Student: What is the target?

Tutor: It is a DUF6457 domain-containing protein from Micrococcales, possibly just one domain of it. The site combines helices and loops, largely in the first half of the chain.

Student: Here is the target sequence: MAKPPVTLQPEWTTTLRPWLERIAAQLEVDGVDLDVDRVHLMTGVVAEGVQRSMAPISAFLVGAAVARGASLEEACAAVEAISAPAETVPSAAP

The starting binder is this nanobody: QVQLQESGGGLVQAGGSLRLSCAASGTTISGTSMGWYRQAPGKEREFVAAIYSSDGTYYADSVKGRFTISRDNAKNTVYLQMNSLKPEDTAVYYCAVAVKSGGFSYPDSYWGQGTQVTVSS

In silico complex, binder last:
Amino acid sequence: MAKPPVTLQPEWTTTLRPWLERIAAQLEVDGVDLDVDRVHLMTGVVAEGVQRSMAPISAFLVGAAVARGASLEEACAAVEAISAPAETVPSAAP
Amino acid sequence: QVQLQESGGGLVQAGGSLRLSCAASGTTISGTSMGWYRQAPGKEREFVAAIYSSDGTYYADSVKGRFTISRDNAKNTVYLQMNSLKPEDTAVYYCAVAVKSGGFSYPDSYWGQGTQVTVSS
């Protein structure tokens, strides 16, 4: 089933964001610039192109790369490039 | 301050097409997640389509192949092209965006007021 971006789900403001803020505070990473939807998209590509069980592992590796100075976008794109056997064309050229 | 205004709804016969627009103000939409939801009378609001910051797209099964979401960053607008419309597509369609504001680490979602789409059989 298709799932909407996490930040656009009905429970984002009431449940998911508060939970995420608590985890970030507990782990002392609340200053990290995290694009939740970007990571969610990348793990979806891994789940479809490789295996669902590896989606969480890919997120961990992206996090490690970001902690060492990679941009989140570059890290997610690198994982997707390795993981995407099926194509979903984002747009045709205008 | 972030505001979304939907337009392009209306009455259309089954099999017809409509293009919805969602113009954003108070933020730029490049680098954001945006989406369309719909709500029919007496039903829960349901997901229709989304476009991610990377321009990747994602669709509910019920509209896949018939609807297309797209974004024009220069016009600060997201679109929903709806083809092969069916009576069950009748709903109020809402646009949403996820934007960081107020100094929080994670974004808030902002919603438009909706535009009515009515598909007659």

Tutor: Residues are numbered sequentially along each chain, without an antibody scheme. All structures and binding effects here are computed, not measured. The starting design has no reliable pose, and each round is compared with the template, the best design so far.

Student: What does S54N in CDR2 do?

Tutor: It comes out ahead in the prediction and becomes the template. A pose emerges, with N54 against the target's R38. The longer amide may suit that polar neighbor better than serine does.

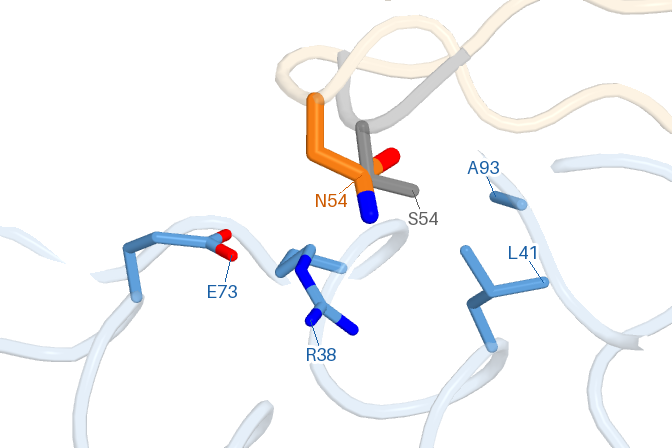
S54N near target R38, L41 and E73, with the old side chain gray, the new one orange and target residues blue. These views use one predicted model apiece and draw its polar contacts as dashes; the text goes by what most predictions agree on, which may be fewer bonds.

Student: And N54S with F104E in CDR3?

Tutor: The pair comes out behind. S54 still meets target R38. F104 only grazes target E21, whereas E104 forms a salt bridge with R17 but brings its negative charge near E21. Binder Y106 also loses target L34. Either swap could be responsible.

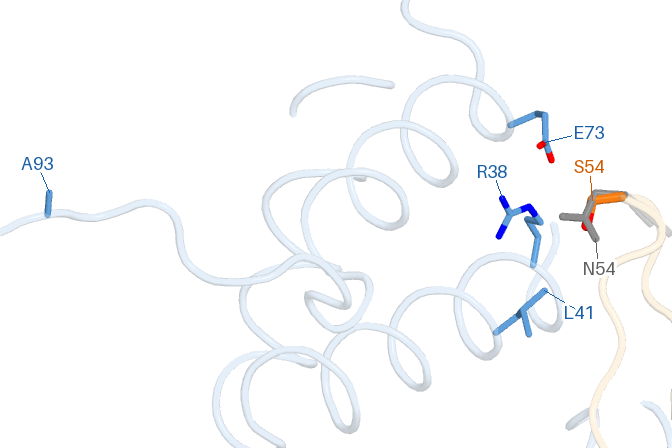
N54S near target R38, L41 and E73.

Student: What about D55E and A98K?

Tutor: They fall far behind in the prediction, with no dependable pose. D55 has no lasting target contact, while A98 in CDR3 brushes the target's T7 and L8. A long, charged lysine may not fit there, though it isn't tested alone.

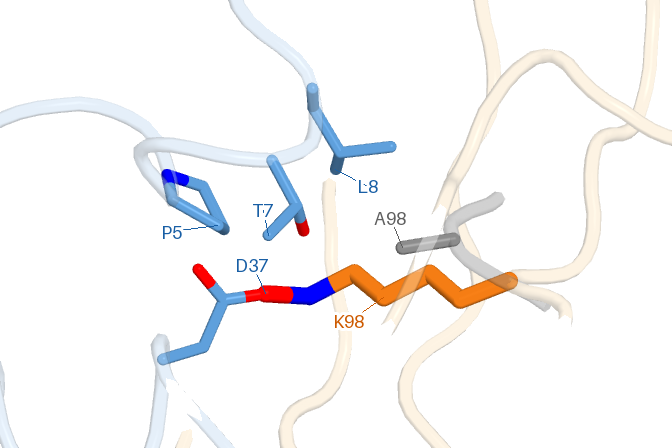
A98K near target P5, T7, L8 and D37.

Student: Suppose we take A98F with S105Y?

Tutor: This comes out far behind, also without a reliable pose. In the template, S105 hydrogen-bonds to the backbone of target G31. Both larger replacements for A98 accompany a lost pose, hinting at limited room, but each has a partner swap.

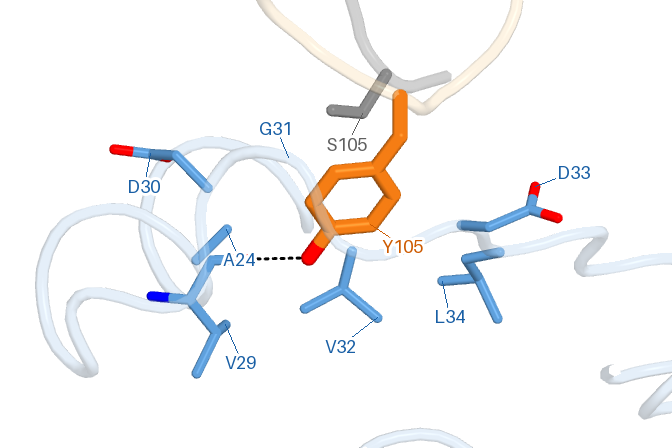
S105Y near target V29, G31, V32 and L34.

Student: How does G56F in CDR2 fare?

Tutor: It comes out about level, so the template stays. Glycine has no regular contact, and the new ring rests on target L41. However, binder S33 stops packing on target D37, and binder Y106 on W12. The gain and losses may cancel.

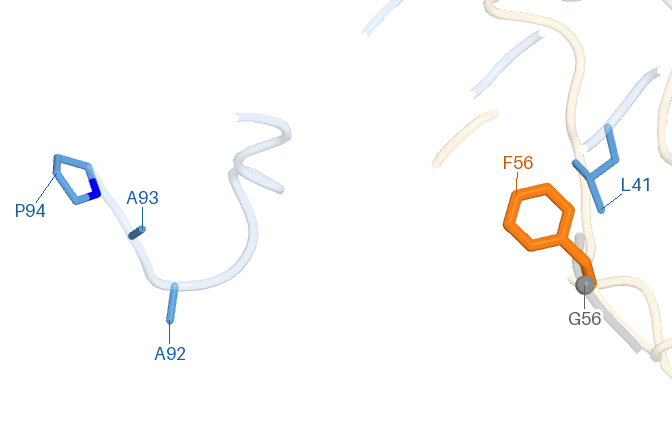
G56F near target L41, A92, A93 and P94.

Student: What about S105L and Y106F?

Tutor: Together they come out ahead, and both carry forward. L105 trades serine's backbone hydrogen bond for packing on target V32. F106 keeps tyrosine's contacts with target W12, R17, L20, E21 and L34, and adds V36. This largely greasy patch plausibly suits a ring without a hydroxyl. Binder K100 gains a hydrogen bond to target L34's backbone, while framework F47 loses target P5.

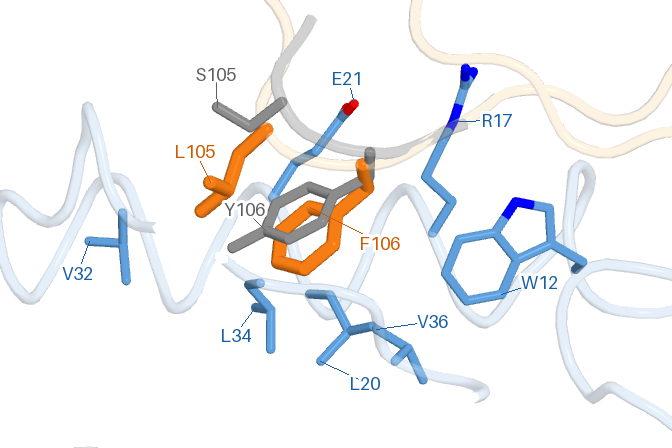
Y106F and S105L near target W12, R17, L20, V32, L34 and V36.

Student: And M34I in CDR1 with Y52E in CDR2?

Tutor: The prediction puts them far behind, with no trustworthy pose. M34 only skims target L8, but Y52 packs on target P5, D37 and L41 and hydrogen-bonds to K3's backbone. Glutamate offers less nonpolar surface and could repel D37. The isoleucine may contribute too.

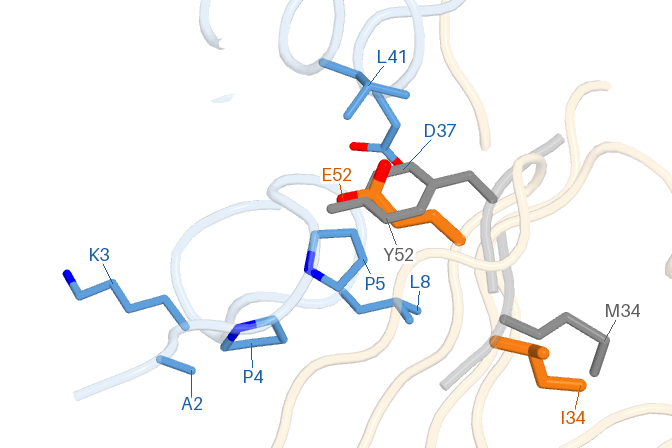
Y52E and M34I near target K3, P5, L8, D37 and L41.

Student: What happens with S33T and K100L?

Tutor: They come out roughly even, and neither is kept. T33 preserves serine's hydrogen bond to target D37 and packs on P5, L8 and D37. L100 loses the bond to target L34. Binder F47 regains P5, and the backbones of L105 and F106 bond to target E21, but L105 leaves V32. The exchanges seem to balance.

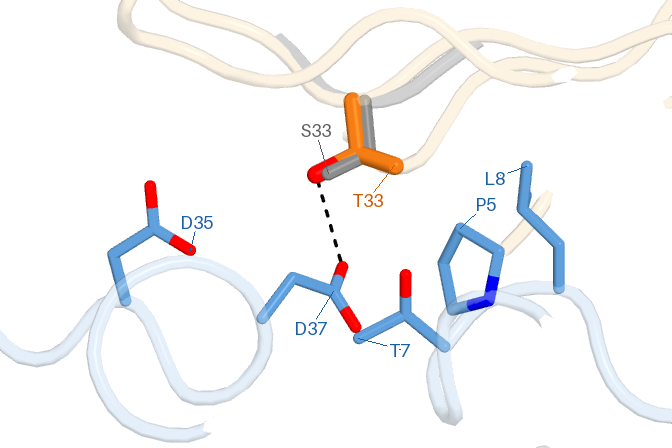
S33T near target P5, L8 and D37.

Student: How about M34A with D108I in CDR3?

Tutor: That pair comes out ahead and joins the template. A34, like methionine, just grazes target L8. D108's salt bridge with target R17 gives way to a faint touch from isoleucine, and binder F47 recovers target P5. The contacts don't readily explain the gain, but that bridge appears dispensable.

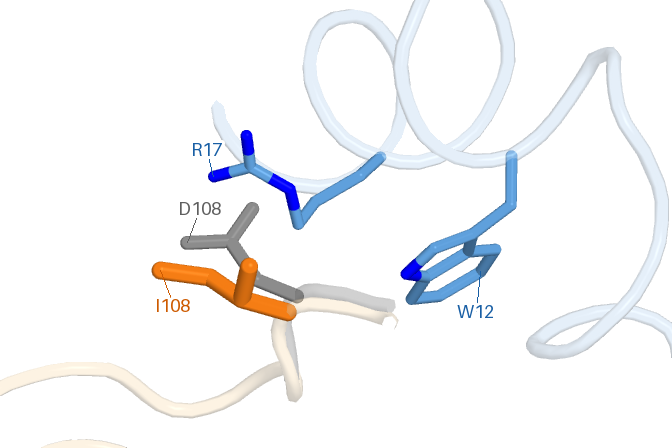
D108I near target W12 and R17.

Student: What do Y52R and N54M do?

Tutor: They land behind in the prediction. R52 keeps target P5 and D37 but loses L41, and M54 lets go of R38. Binder S33 and S53 lose hydrogen bonds to target D37 and D35, and F47 loses P5. New packing on target T7, L8 and P10 apparently doesn't compensate.

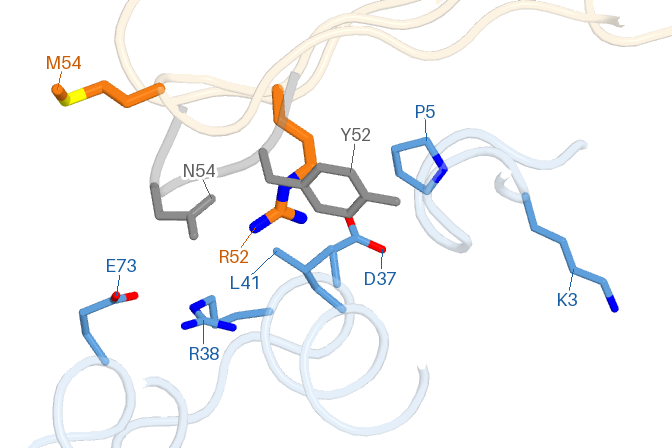
Y52R and N54M near target P5, D37, R38 and L41.

Student: And S33F with N54R?

Tutor: These come out far behind, and no reliable pose remains. Phenylalanine cannot make S33's side-chain hydrogen bond to target D37 and may crowd it. Arginine at 54 would put positive charge beside target R38. Either could disrupt the fit.

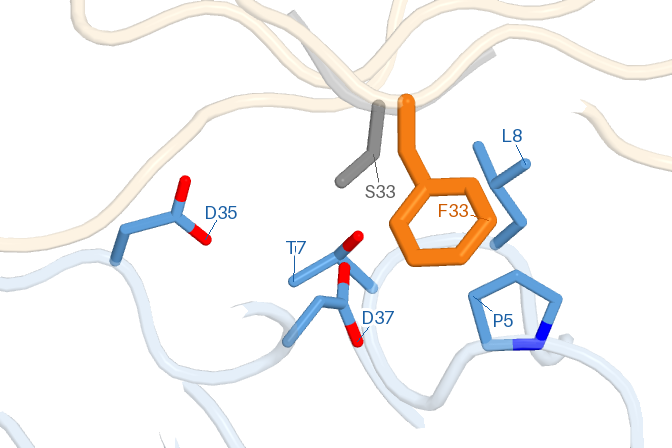
S33F near target P5, L8, D35 and D37.

Student: What about G35K alone, in CDR1?

Tutor: It falls far behind, leaving the pose unresolved. G35 lies just within reach of target L8. Lysine probably needs space that glycine leaves free, and its charge is a poor match for leucine.

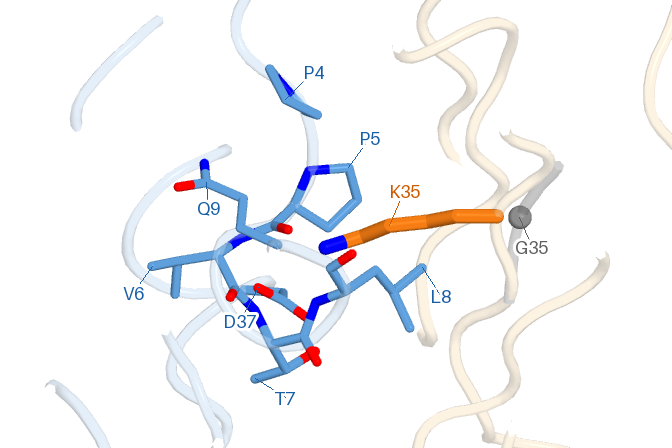
G35K laid onto the earlier design's pose, near target P5, T7 and L8.

Student: And N54S by itself?

Tutor: The prediction places it behind. Serine gives up target R38 and only brushes E73. Binder F47 loses target P5, and Y58 moves from target A2 and K3 to L41. With round one, this isolates a preference for asparagine over serine, perhaps because it steadies CDR2.

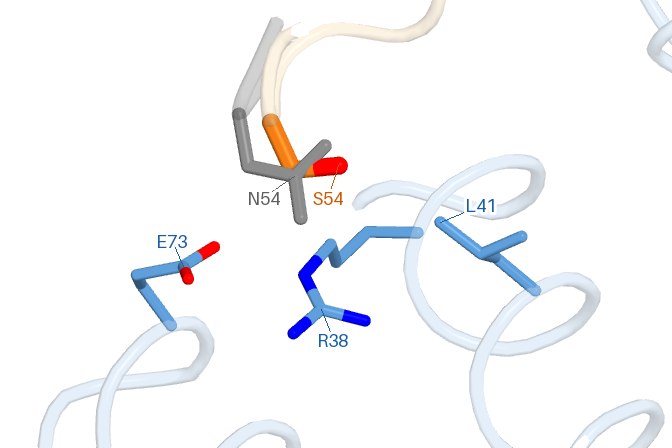
N54S near target R38, L41 and E73.

Student: What about Y52I with S109T in CDR3?

Tutor: They come out ahead, and the template takes both. I52 covers target P5, D37 and L41 as tyrosine does, so a ring seems unnecessary. S109 hydrogen-bonds to target T13, whereas T109 bonds to T7's backbone. Binder S33 gains target L8, D61 gains M1, and Y58 shifts from A2 and K3 to P5. Neither swap can be credited alone.

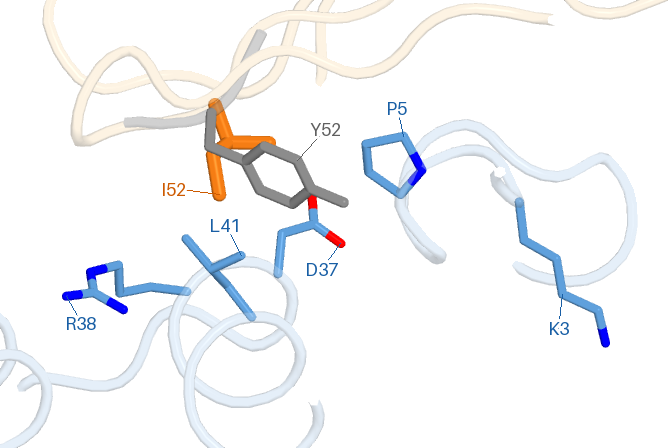
Y52I near target P5, D37 and L41.

Student: How does T28S in CDR1 do?

Tutor: It comes out about even and is not kept. Neither residue holds a contact with the target, so removing a methyl group here probably matters little.

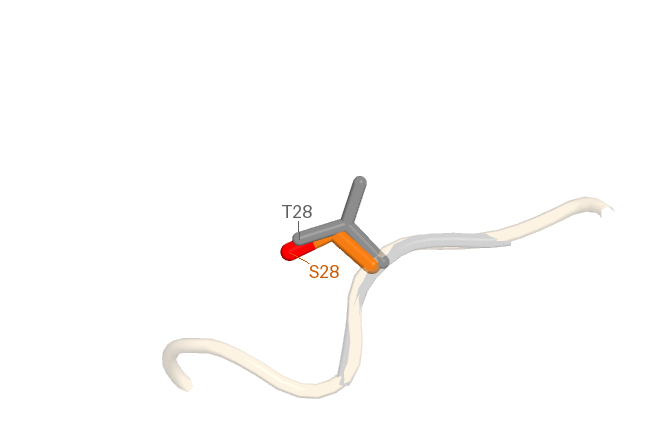
T28S, with no target residue close enough to be drawn.

Student: And A34V with I52S?

Tutor: That combination comes out behind. V34 grazes target L8 much as alanine does. S52 loses target D37 and L41 and scarcely reaches P5, suggesting that serine is too small to cover them. Binder F47 also loses P5, although Y37 gains target P10.

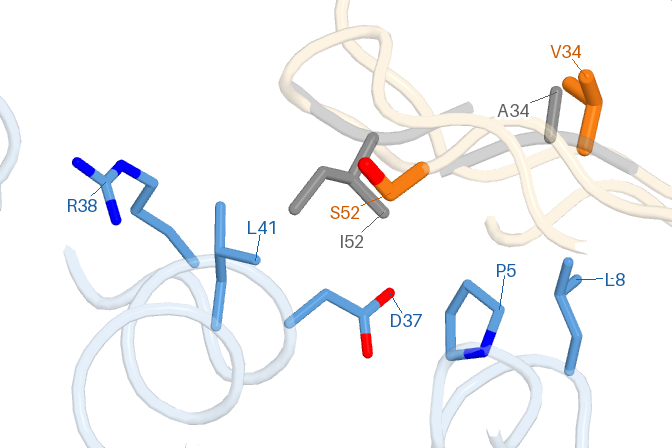
I52S and A34V near target P5, L8, D37 and L41.

Student: What about Y58F in CDR2 with F106I?

Tutor: They come out far behind. F58 still lies on target P5. I106 keeps target W12, R17, L20 and E21 but loses L34 and V36. It gains a backbone hydrogen bond to R17, while binder K100 forms a salt bridge with target D33 and L105 packs there. Losing the ring's reach is the likelier cause, though that isn't isolated.

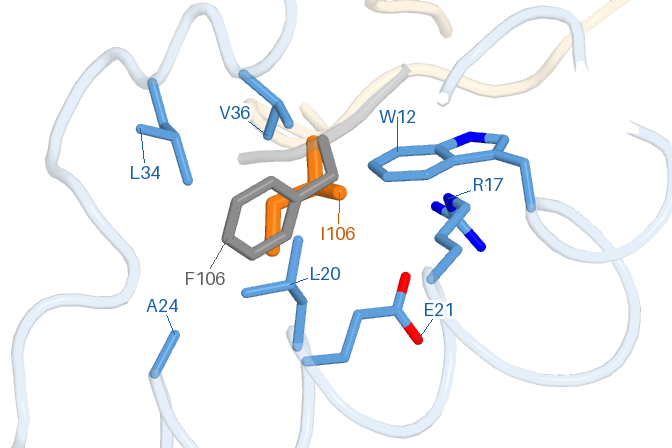
F106I near target W12, R17, L20, L34 and V36.

Student: What do S33R and A34I give?

Tutor: The prediction leaves them far behind. R33 replaces serine's hydrogen bond with salt bridges to target D35 and D37, and I34 still only skims L8. Binder K100 gains a bridge to target D33, and Y37 meets P10. But in CDR2, I52 loses target L41, S53 its bond to D35, and N54 its hold on R38. The added bulk may displace that loop.

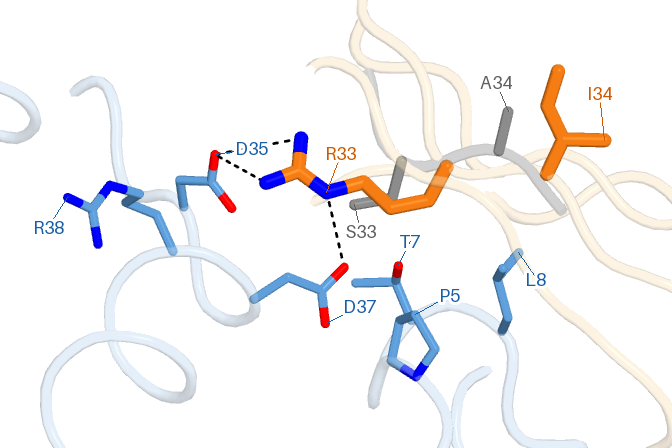
S33R and A34I near target L8, D35, D37 and R38.

Student: And F104E alone?

Tutor: It comes out level, so the template stands. F104 lightly touches target R17 and E21, and glutamate makes no lasting contact. This points toward N54S as round two's problem, although the template differs.

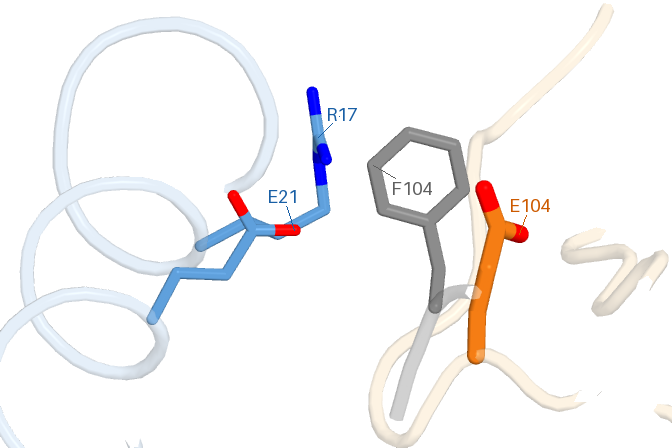
F104E near target R17 and E21.

Student: Which design is best overall?

Tutor: The one from round fourteen, carrying M34A, Y52I, S54N, S105L, Y106F, D108I and S109T. It comes out far ahead of the start, with a confidently predicted interface.

Its sequence is: QVQLQESGGGLVQAGGSLRLSCAASGTTISGTSAGWYRQAPGKEREFVAAIISNDGTYYADSVKGRFTISRDNAKNTVYLQMNSLKPEDTAVYYCAVAVKSGGFLFPITYWGQGTQVTVSS

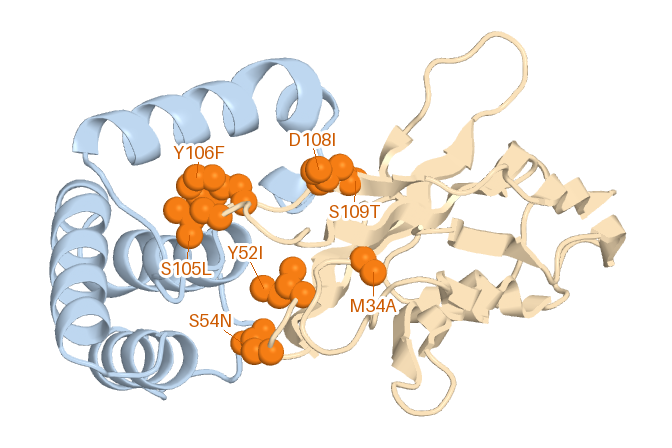
The final complex, with the target pale blue, the binder pale orange and side chains that differ from the start as orange spheres.

Student: So what does this target want from a binder?

Tutor: The predictions favor nonpolar packing in two areas. In CDR3, an aromatic ring at 106 spans the target patch from W12 and L20 to L34 and V36, flanked by L105 on V32, P107 on T7 and W12, and I108 on R17. The target's P5 is surrounded by binder F47, A50, Y58 and I52, where a substantial hydrophobic side chain also reaches L41.

Around these, they favor compact polar residues: serine or threonine at 33 for target D37, serine at 53 for D35, and asparagine at 54 against R38. Binder Y37, D61, K100 and T109 hydrogen-bond to the target backbone at L8, M1, L34 and T7, respectively.

They disfavor lysine at binder position 35 and serine at 54. From paired swaps, and so less surely, they also disfavor bulk at 33 and 98, valine or isoleucine at 34, charged or tiny residues at 52, and losing the ring at 106. Extra salt bridges are not expected to make up for disturbed packing.